# Designing a minibinder against Arenicella TsaE

The site on the tRNA threonylcarbamoyladenosine biosynthesis protein TsaE from Arenicella poses a mixed chemical problem. A strand edge offers backbone hydrogen bonds, while the helices beside it display aromatic and aliphatic side chains among carboxylates. A binder has to cover the nonpolar surface without stranding those charges.

Target sequence: MQKLFESHSLGDTIKIGEMIASNLDAPASVYLNGSMGAGKTTLIRAILAGLGYTAPVTSPTYNLIHEYPLPSMTVYHMDLYRLEDPQELEYLAIEDLWREDSLFLIEWPERGAGWLPKATATVQISPHENQQSESRMIAFERL

Starting binder, 94 residues: EPPPPVKYIFVVEVEDIENNGDKLRFKVKDPNGKTVTVEAPAAEIFLYKKKKDGVKYRIKLNFEFEGFKFELDYLFLRKDTGRIYARARASRLR

Folding the sequences together gives this model.
């Protein structure tokens, strides 16, 4: 299943995140692709809101994973931008976190190639060709 | 009902482990190189998995530091260096 969305505002991104959330079933591993500043973290926040988590998220400098224990699933937000040694993923025991109720949302998944759960869905965020600065194309695909 | 607190999951290096029967005393090095000495009640440590490049153990160690509650639940003993890495879960106290 594949869906293409256009976002021209934060409000659009929130609605898109809700639509993506309604199309995700645990267990799932979602690879989010896009350049720096493309809006990956903003979309993840919107997906989490669609799953019922609306509180602010703190982003400590040192961690790779935020764990969100929701009523029906546990969401793991991974940001691998700062990953220096892929062996660190082994120390995190990622295989222990992968369960029937697990949803992984992974930014910069290429940094952890070979050490992550295999993708069950992908998101690609890119600039809108016909729009200035703020508009985005968001492609969601379940594999 | 408030949402459950977010947990931050990361790796720390653990060194200089001393066991006096009642407590473990050890050093934790964070990713910025800051080292703290902590004491915790004696942990239970169980062999979990042998890996090509080391050994993974399940542990249970809890301590508080700088407004956070920490849980260490895995150790990885690296064969080639003898270094010990732990999976840490942290949440803000309160």
């Amino acid at each position: 299943m594949q869906k293409l969305f256009e976002s021209h505002s934060l409000g659009d991104t929130i609605k898109i995140g809700e639509m993506i959330a309604s199309n995700l079933d645990a267990p799932a591993s979602v690879y989010l692709n896009g350049s720096m500043g493309a809006g990956k973290t903003t979309l993840i926040r919107a997906i989490l809101a669609g799953l019922g988590y609306t509180a602010p998220v703190t982003s400590p400098t040192y961690n790779l994973i935020h764990e969100y224990p929701l009523p029906s699933m546990t969401v793991y937000h991974m940001d691998l931008y700062r990953l220096e040694d892929p062996q660190e993923l082994e120390y995190l025991a990622i295989e222990d976190l992968w369960r029937e109720d697990s949803l992984f949302l992974i930014e910069w998944p290429e940094r952890g190639a070979g050490w992550l759960p295999k993708a069950t869905a992908t998101v690609q965020i890119s600039p809108h060709e016909n729009q200035q600065s703020e508009s985005r194309m968001i492609a969601f695909e379940r594999l | 009902e408030p949402p459950p607190p977010v947990k931050y999951i990361f790796v720390v290096e653990v060194e200089d482990i001393e066991n006096n029967g009642d407590k473990l005393r050890f050093k934790v090095k964070d990713p910025n190189g800051k080292t703290v000495t902590v004491e915790a009640p004696a942990a239970e440590i169980f062999l979990y998995k042998k890996k090509k490049d080391g050994v993974k153990y399940r542990i249970k160690l809890n301590f508080e530091f700088e407004g956070f509650k920490f849980e260490l639940d895995y150790l990885f003993l690296r064969k080639d260096t003898g270094r010990i890495y732990a999976r840490a879960r942290a949440s803000r106290l309160r």

Every complex here is a model, and every binding outcome is a prediction drawn from it rather than a measurement.

Initially, the binder's first strand pairs with target I65 and E67, and its later strands face the target's helical region from Q87 to D96. Mutations always refer to the binder. Each variant is compared with the baseline, the best design so far, which changes only when a variant improves on it.

## Variant 1: I9D/P31Y/Y74Q

Binder I9 pairs with target I65 and packs against I65, E67 and Y76. Y74 hydrogen-bonds to target D96 and touches A93, while P31 has no stable partner.

The predicted loss is large, and the binder finds no reliable placement. A carboxylate beside target I65 and E67 is a plausible cause, risking both burial and repulsion.

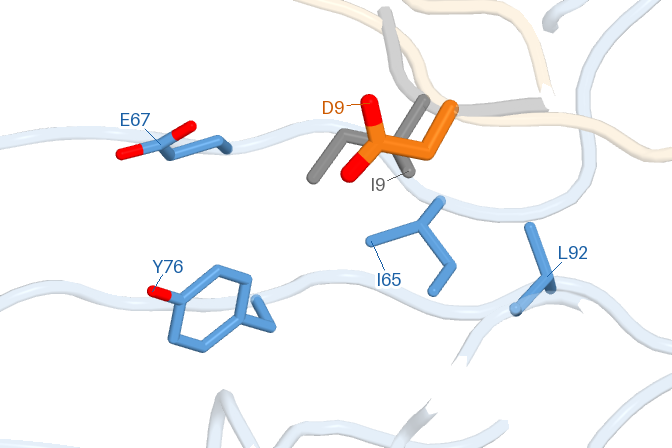
I9D near target I65, E67, Y76 and L92, with the old side chain gray, the new one orange and target residues blue. Throughout, dashed lines are the polar contacts of just the one model drawn; the text follows the consensus of the predictions, so the two can differ.

## Variant 2: Y8T/P31L/N32I/D53H

Binder Y8 rests on target N63 and H66, and D53 hydrogen-bonds to target Q87. P31 and N32 make no lasting contact.

Predicted binding is essentially unchanged. T8 packs against target L64 and H66, and H53 only grazes Q87. In this background, neither the ring nor that hydrogen bond appears essential.

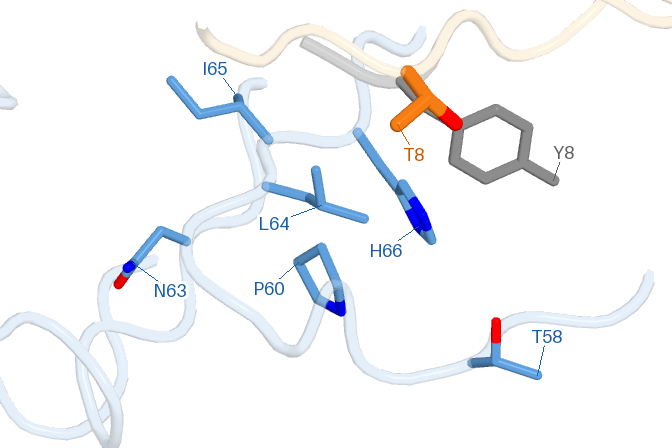
Y8T with target T58, P60 and N63 to H66.

## Variant 3: N32D/Y74V/Y85F

Binder Y74 contacts target A93 and D96, Y85 lies against target Y91, and N32 is unengaged.

The modelled interface holds level. F85 keeps the Y91 contact, while V74 and D32 merely brush the target. Both tyrosine hydroxyls seem dispensable.

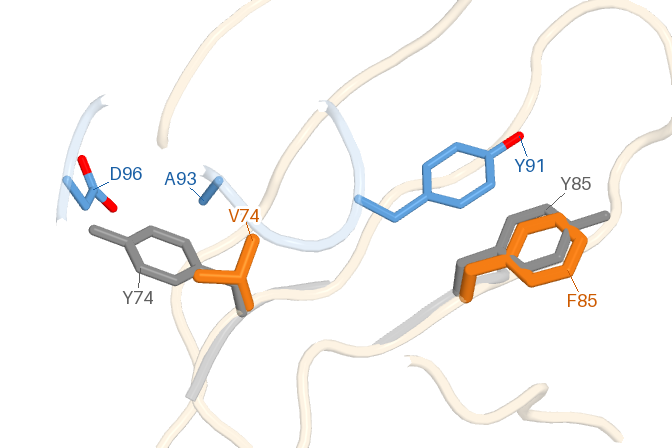
Y74V and Y85F with target Y91, A93 and D96.

## Variant 4: F10M/D30Y/N32D/F70V

Binder F10 packs against target N63. The other three residues have no consistent target contact.

The result is a predicted gain, and all four mutations enter the baseline. M10 reaches target Y62 as well as N63, and D32 also meets Y62, while Y30 and V70 show no stable contact here. Covering that exposed ring may explain the gain, though no mutation can be credited alone.

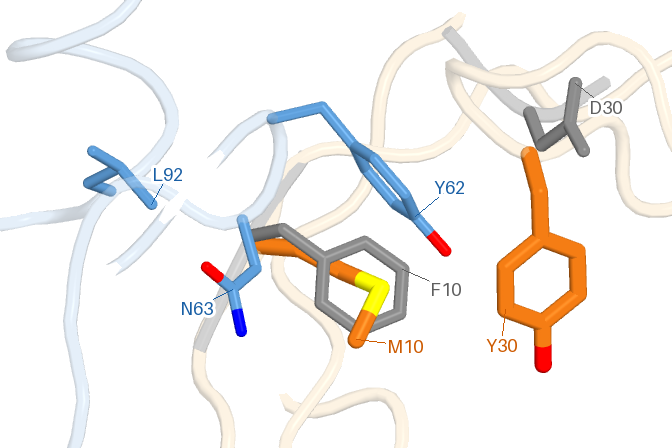
F10M and D30Y with target Y62, N63 and L92.

## Variant 5: P5K/I9V/R78M

Binder P5 skims target E67 and P69, I9 packs against target I65, Y76 and L97, and R78 both packs against and hydrogen-bonds to target Y91.

This variant is expected to be a weaker binder. V9 keeps the strand pairing but touches only I65, M78 loses the hydrogen bond, and binder K56 lets go of its polar bonds to target E90. Thinner packing and lost polar contacts probably add up.

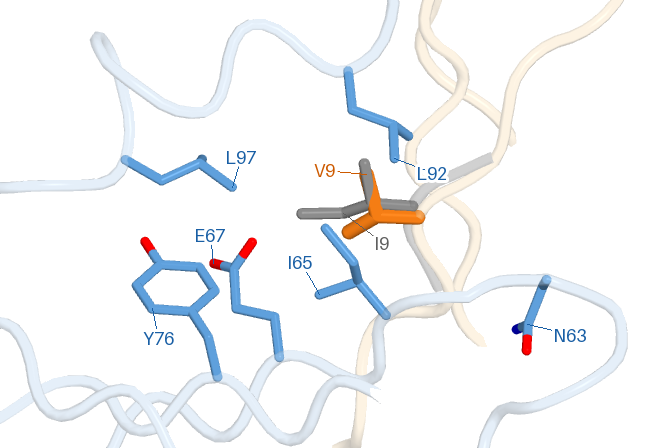
I9V with target N63, I65, E67, Y76, L92 and L97.

## Variant 6: Y74L/R78E/Y85E/R87Y

Binder Y74 touches target A93 and D96, while R78 and Y85 flank target Y91. Binder R87 bonds to the backbone of target L92 and A93 and pairs with D96.

The modelled interface deteriorates sharply, leaving no dependable pose. Removing two positive charges and adding two negative ones probably suits this acidic surface poorly.

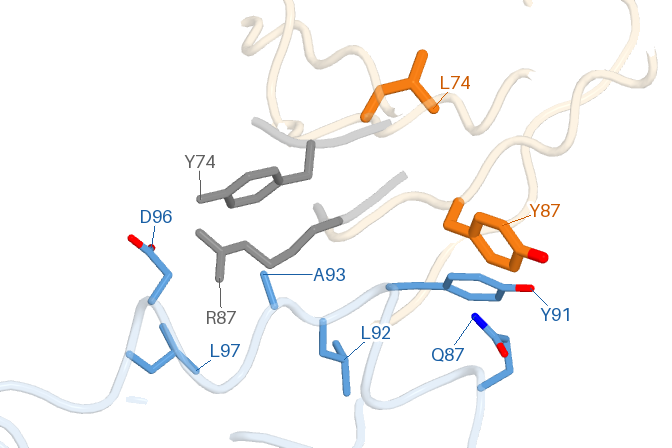
R87Y and Y74L, laid onto the earlier design's pose, with target Q87, Y91, L92, A93, D96 and L97.

## Variant 7: P5K/P31W/F76K

Binder F76 packs against target E90 and Y91, P31 now rests on target Y62, and P5 is peripheral.

A large predicted loss follows. W31 still touches Y62. K76 forms a salt bridge with E90 but gives up the ring's packing, and binder K51 loses its own bridge to E90. The new lysine seems to displace an existing partner while uncovering Y91.

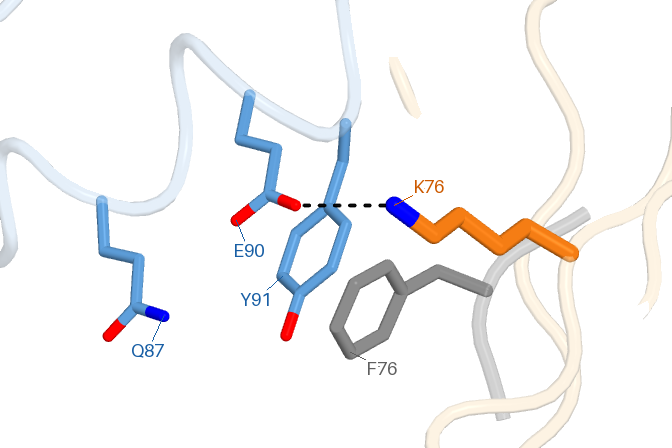
F76K with target Q87, E90 and Y91.

## Variant 8: P3V/K7L/K49R/R87N

Binder P3 touches target A55, K7 pairs with target E67, and K49 grazes target E95. R87 engages target L92, A93 and D96.

The modelled interface deteriorates. V3 adds target Y53, L7 keeps the backbone pairing and R49 remains marginal, but N87 retains only packing against L92. Asparagine, short and neutral, probably cannot replace arginine's polar network.

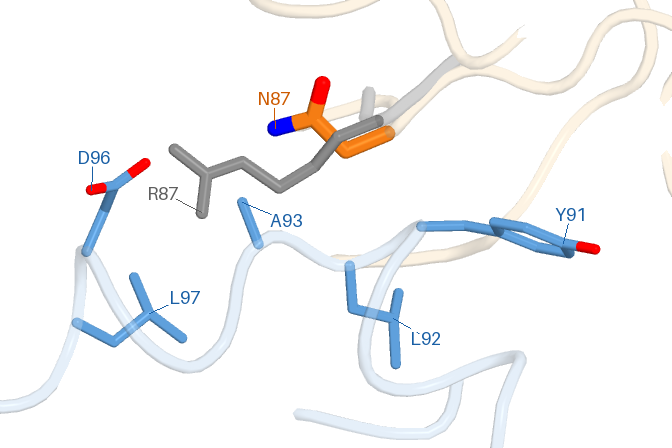
R87N with target Y91, L92, A93, D96 and L97.

## Variant 9: Y8M/K56E/Y85R/R87P

Binder Y8 touches target N63 and H66, and K56 bridges target E90 and E95. Y85 covers target Y91, and R87 bonds to the L92 to D96 stretch.

A much weaker binder is expected. M8 keeps its contacts and R85 pairs with target E84 and E88, but E56 disengages and P87 only packs. The new bridges apparently cannot offset a charge reversal and a proline within a strand.

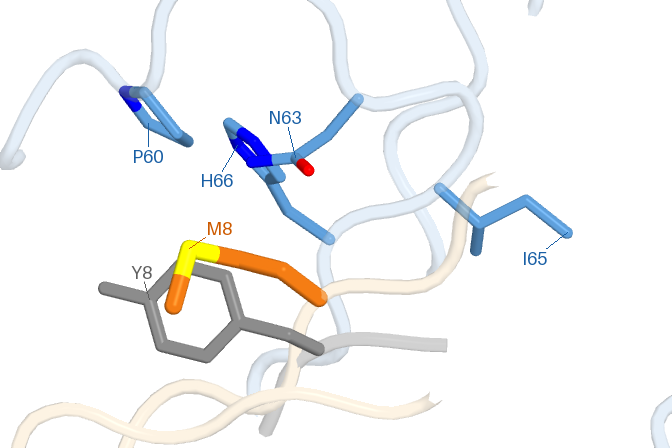
Y8M with target P60, N63, I65 and H66.

## Variant 10: V6P/M10Q/I17M/R92K

Binder V6 packs against target Y53, H66 and Y68, and M10 against target Y62 and N63. I17 and R92 lack stable partners.

The prediction hardly moves. P6 keeps only Y68 and Q10 makes glancing contacts. The contacts do not explain why this reduced packing is tolerated.

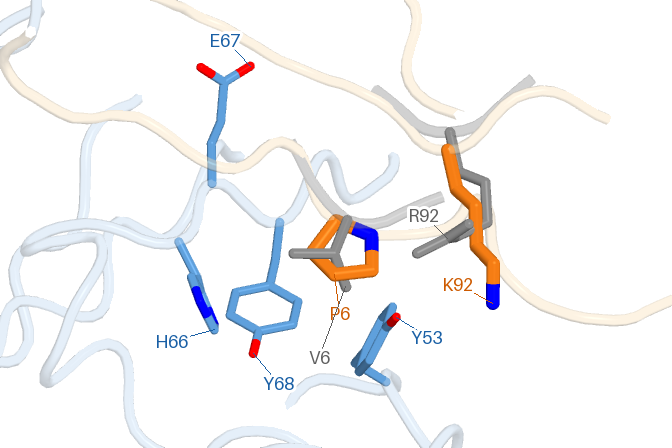
V6P and R92K with target Y53, H66, E67 and Y68.

## Variant 11: V6L/K7N/V11A/R89P

Binder V6 sits against target Y53, H66 and Y68, and V11 against target Y91 and L92. K7 pairs with target E67, which R89 holds in a salt bridge.

This is a predicted loss. N7 preserves the pairing, but L6 and P89 have no stable contact and A11 misses L92. The cost is probably spread over several positions.

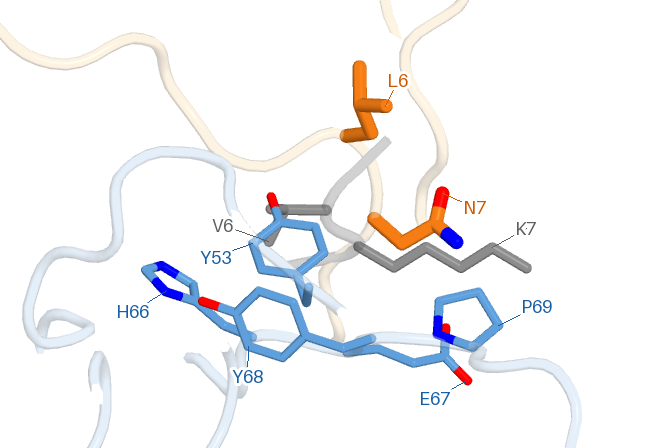
K7N and V6L with target Y53 and H66 to P69.

## Variant 12: M10Y/K56R/Y74L

Binder M10 touches target Y62 and N63, K56 holds target E90 and E95, and Y74 rests on target A93 and D96.

The modelled interface improves, and all three mutations join the baseline. Y10 packs against Y62, R56 keeps both salt bridges and adds A93, and L74 makes only light contact. Elsewhere, binder I9 gains a hydrogen bond to target N63 and K51 a bridge to E95, although R87 loses its bridge to D96. Aromatic packing and arginine's broader reach may both help, but their shares are unresolved.

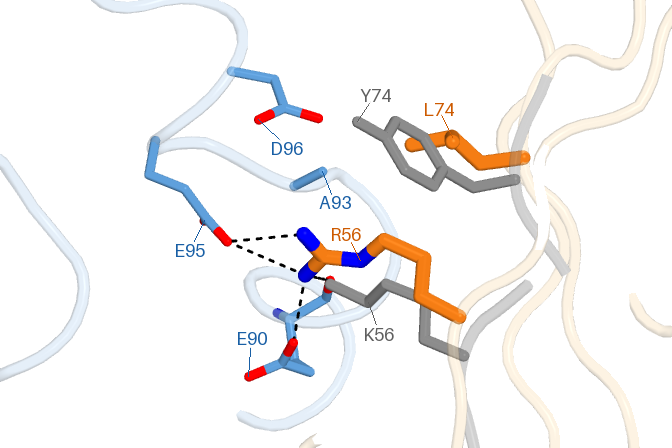
K56R and Y74L with target E90, A93, E95 and D96.

## Variant 13: P3L/V6L/F68N/Y85K

Binder P3 touches target A55, and V6 touches target H66 and Y68. Binder F68 now covers target P60, and Y85 covers target Y91.

The predicted loss is large. The binder shifts, with L3 moving to target P71, L6 keeping only Y68, N68 disengaging and K85 turning to target E88. Removing two aromatic contacts may be what unseats it.

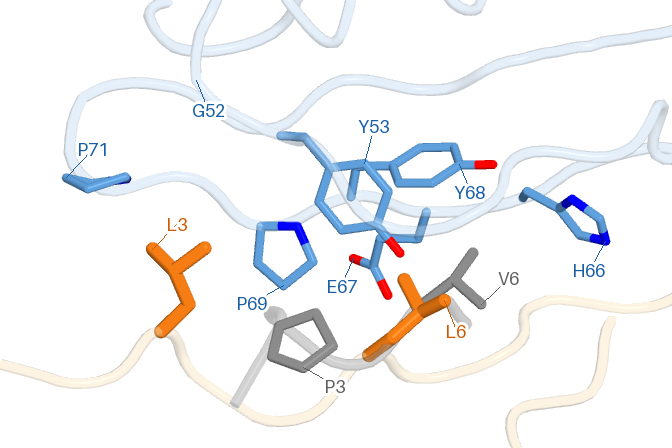
V6L and P3L with target G52, Y53, H66 to P69 and P71.

## Variant 14: Y30H/R78L/Y85H/R89M

Binder Y30 now packs against target Y62. R78 hydrogen-bonds to target Q87 and Y91, Y85 rests on Y91, and R89 pairs with target E67.

Predicted binding falls steeply. The pose moves, H85 scarcely reaches the target, and the other three new residues have no lasting contact. Several anchors appear to fail together.

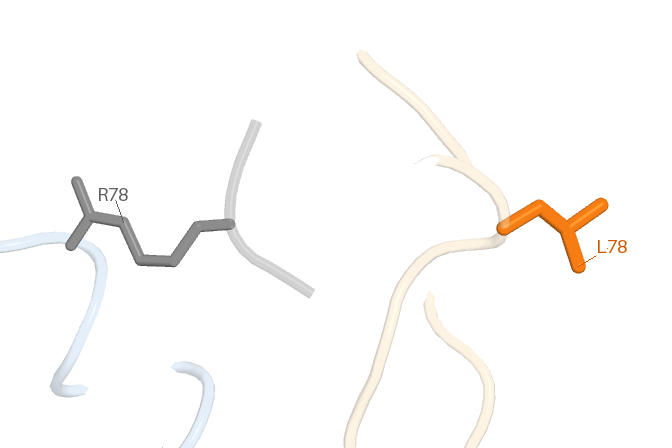
R78L with the old binder laid onto the new pose, where no target residue is close enough to be drawn.

## Variant 15: P3Q/Y10M/F76H

Binder P3 touches target A55, Y10 touches target Y62, and F76 packs against target E90 and Y91.

The variant is expected to bind more weakly. Q3 hydrogen-bonds to target G52, T54 and A55, and H76 to the Y91 backbone, but H76 no longer packs against E90. M10 touches Y62 and N63, while binder I9 loses its bond to N63. The added hydrogen bonds apparently do not repay the replacement of two large rings.

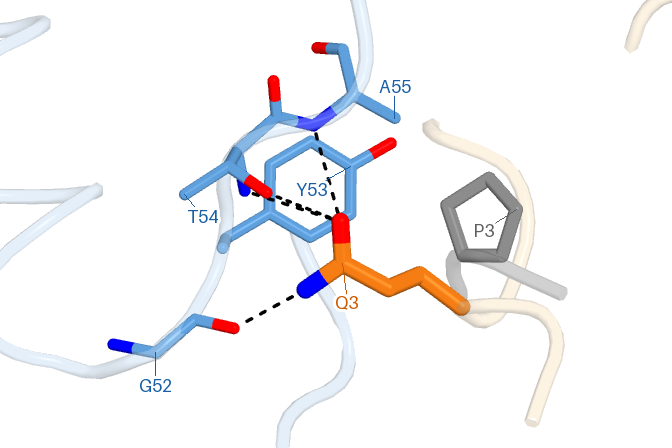
P3Q with target G52, Y53, T54 and A55.

## Variant 16: P3Q/V14I/R78E

Binder P3 rests on target A55, V14 has no stable partner, and R78 bonds to target Q87 and Y91.

There is no appreciable predicted change. Q3 contacts target G52 and Y53, E78 still hydrogen-bonds to Y91, and binder R58 and R87 form bridges to target D96. Position 78 thus seems able to forgo its positive charge, perhaps because these contacts compensate.

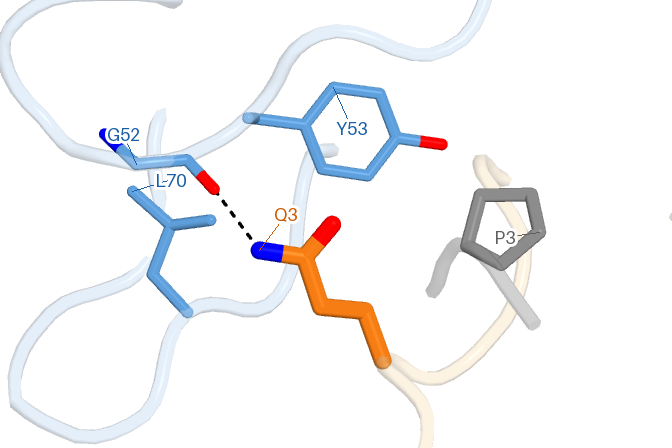
P3Q with the old binder laid onto the new pose, showing target G52, Y53 and L70.

## Variant 17: P4V/D32L/K51N/R78T

Binder P4 makes a backbone hydrogen bond to target Y53, and D32 grazes target Y62. K51 bridges target E90 and E95, and R78 bonds to target Q87 and Y91.

The modelled interface deteriorates severely, with no trustworthy pose. Shortening both long polar side chains facing the helices is a likely contributor.

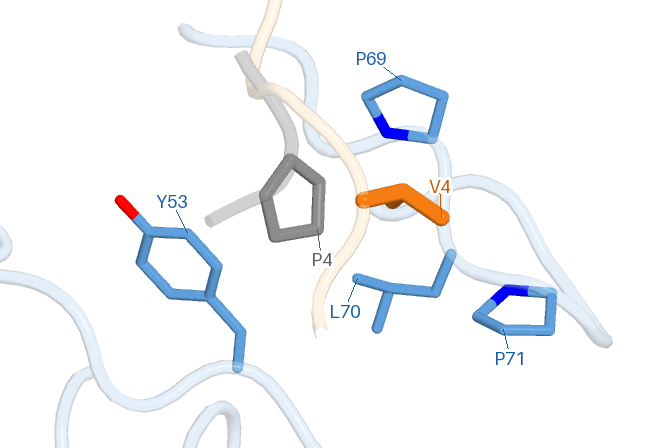
P4V with target Y53, P69, L70 and P71.

## Variant 18: Y8T/Y10V/Y48N

Binder Y8 now packs against target V57 to P60, N63 and H66, and bonds to the T58 backbone. Y10 covers target Y62, and Y48 hydrogen-bonds to target D96.

A far weaker binder is predicted. T8 only brushes H66, V10 moves to target L64, N48 disengages, and binder I9 loses two backbone hydrogen bonds. Y8T was tolerated in variant 2, so either the ring matters more in this baseline or the accompanying mutations carry the cost.

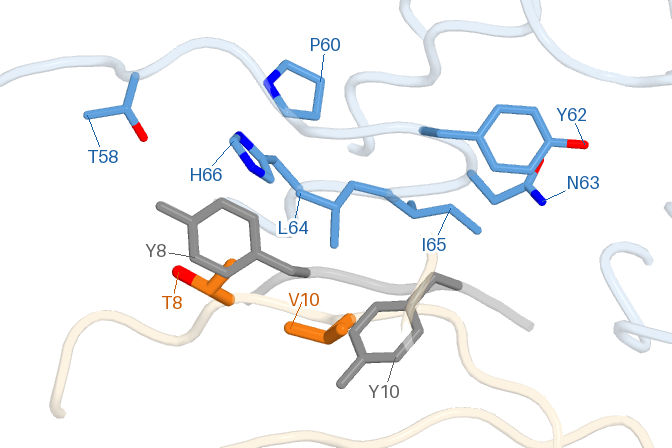
Y8T and Y10V with target T58, P60 and Y62 to H66.

## Variant 19: V6H/Y10H/R78F

Binder V6 packs against target H66 and Y68, and Y10 against target Y62. R78 bonds to target Q87 and Y91.

The outcome is a large predicted loss, and the placement is too uncertain to give contacts. Histidine may fit the two packing sites poorly, and phenylalanine cannot supply arginine's hydrogen bonds.

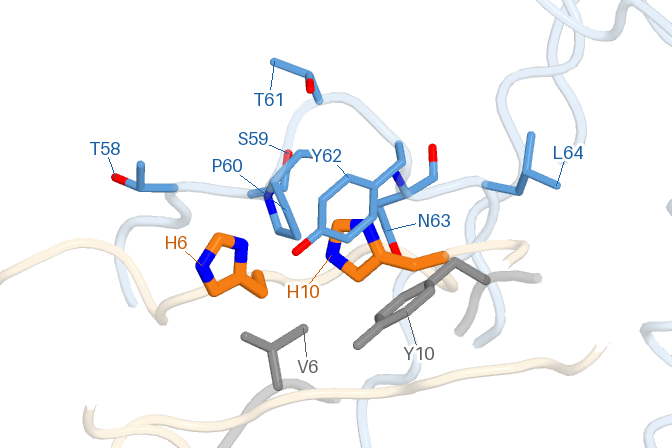
V6H and Y10H, laid onto the earlier design's pose, with target T58 to L64.

## The final design

Variant 12 is the best overall, carrying F10Y/D30Y/N32D/K56R/F70V/Y74L relative to the start. Its interface is modelled with confidence, and it is expected to be a much stronger binder than the starting design.

Final sequence: EPPPPVKYIYVVEVEDIENNGDKLRFKVKYPDGKTVTVEAPAAEIFLYKKKKDGVRYRIKLNFEFEGFKVELDLLFLRKDTGRIYARARASRLR

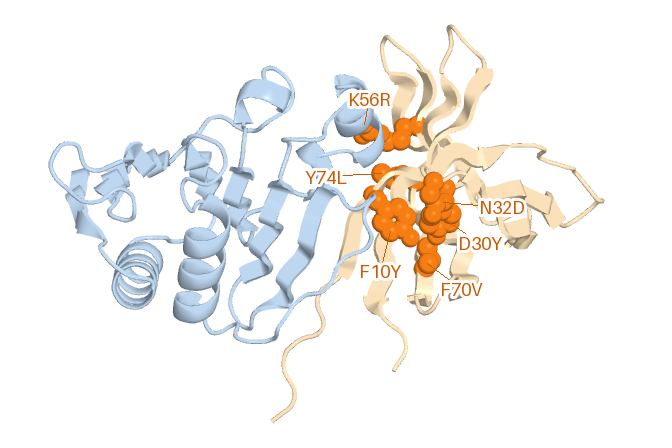
The final complex, with the target pale blue, the binder pale orange and side chains that differ from the start as orange spheres.

## What this target wants

The predictions favor a binder strand paired with target N63 to E67 through positions 7 and 9, with isoleucine at 9 and compact nonpolar residues at 6 and 11. They also favor aromatic cover for the preceding target loop, with binder Y8 and F68 at P60, and Y10 and Y30 at Y62.

At the helices, the preferred arrangement puts nonpolar rings at binder 76 and 85 against target Y91, with a long hydrogen-bonding side chain at 78. Positive residues at binder 51 and 56 meet target E90 and E95, R87 bonds to the target L92 backbone, and R89 pairs with target E67. Binder Y48 and K49 engage target D96, while position 74 accepts an aliphatic residue.

The models disfavor acids at binder 9 or 56, prolines at 87 or 89, and trading the rings at 76 or 85 for charges, even when a new salt bridge forms. Because every variant combines mutations, these preferences are inferences from recurring patterns and remain untested one position at a time.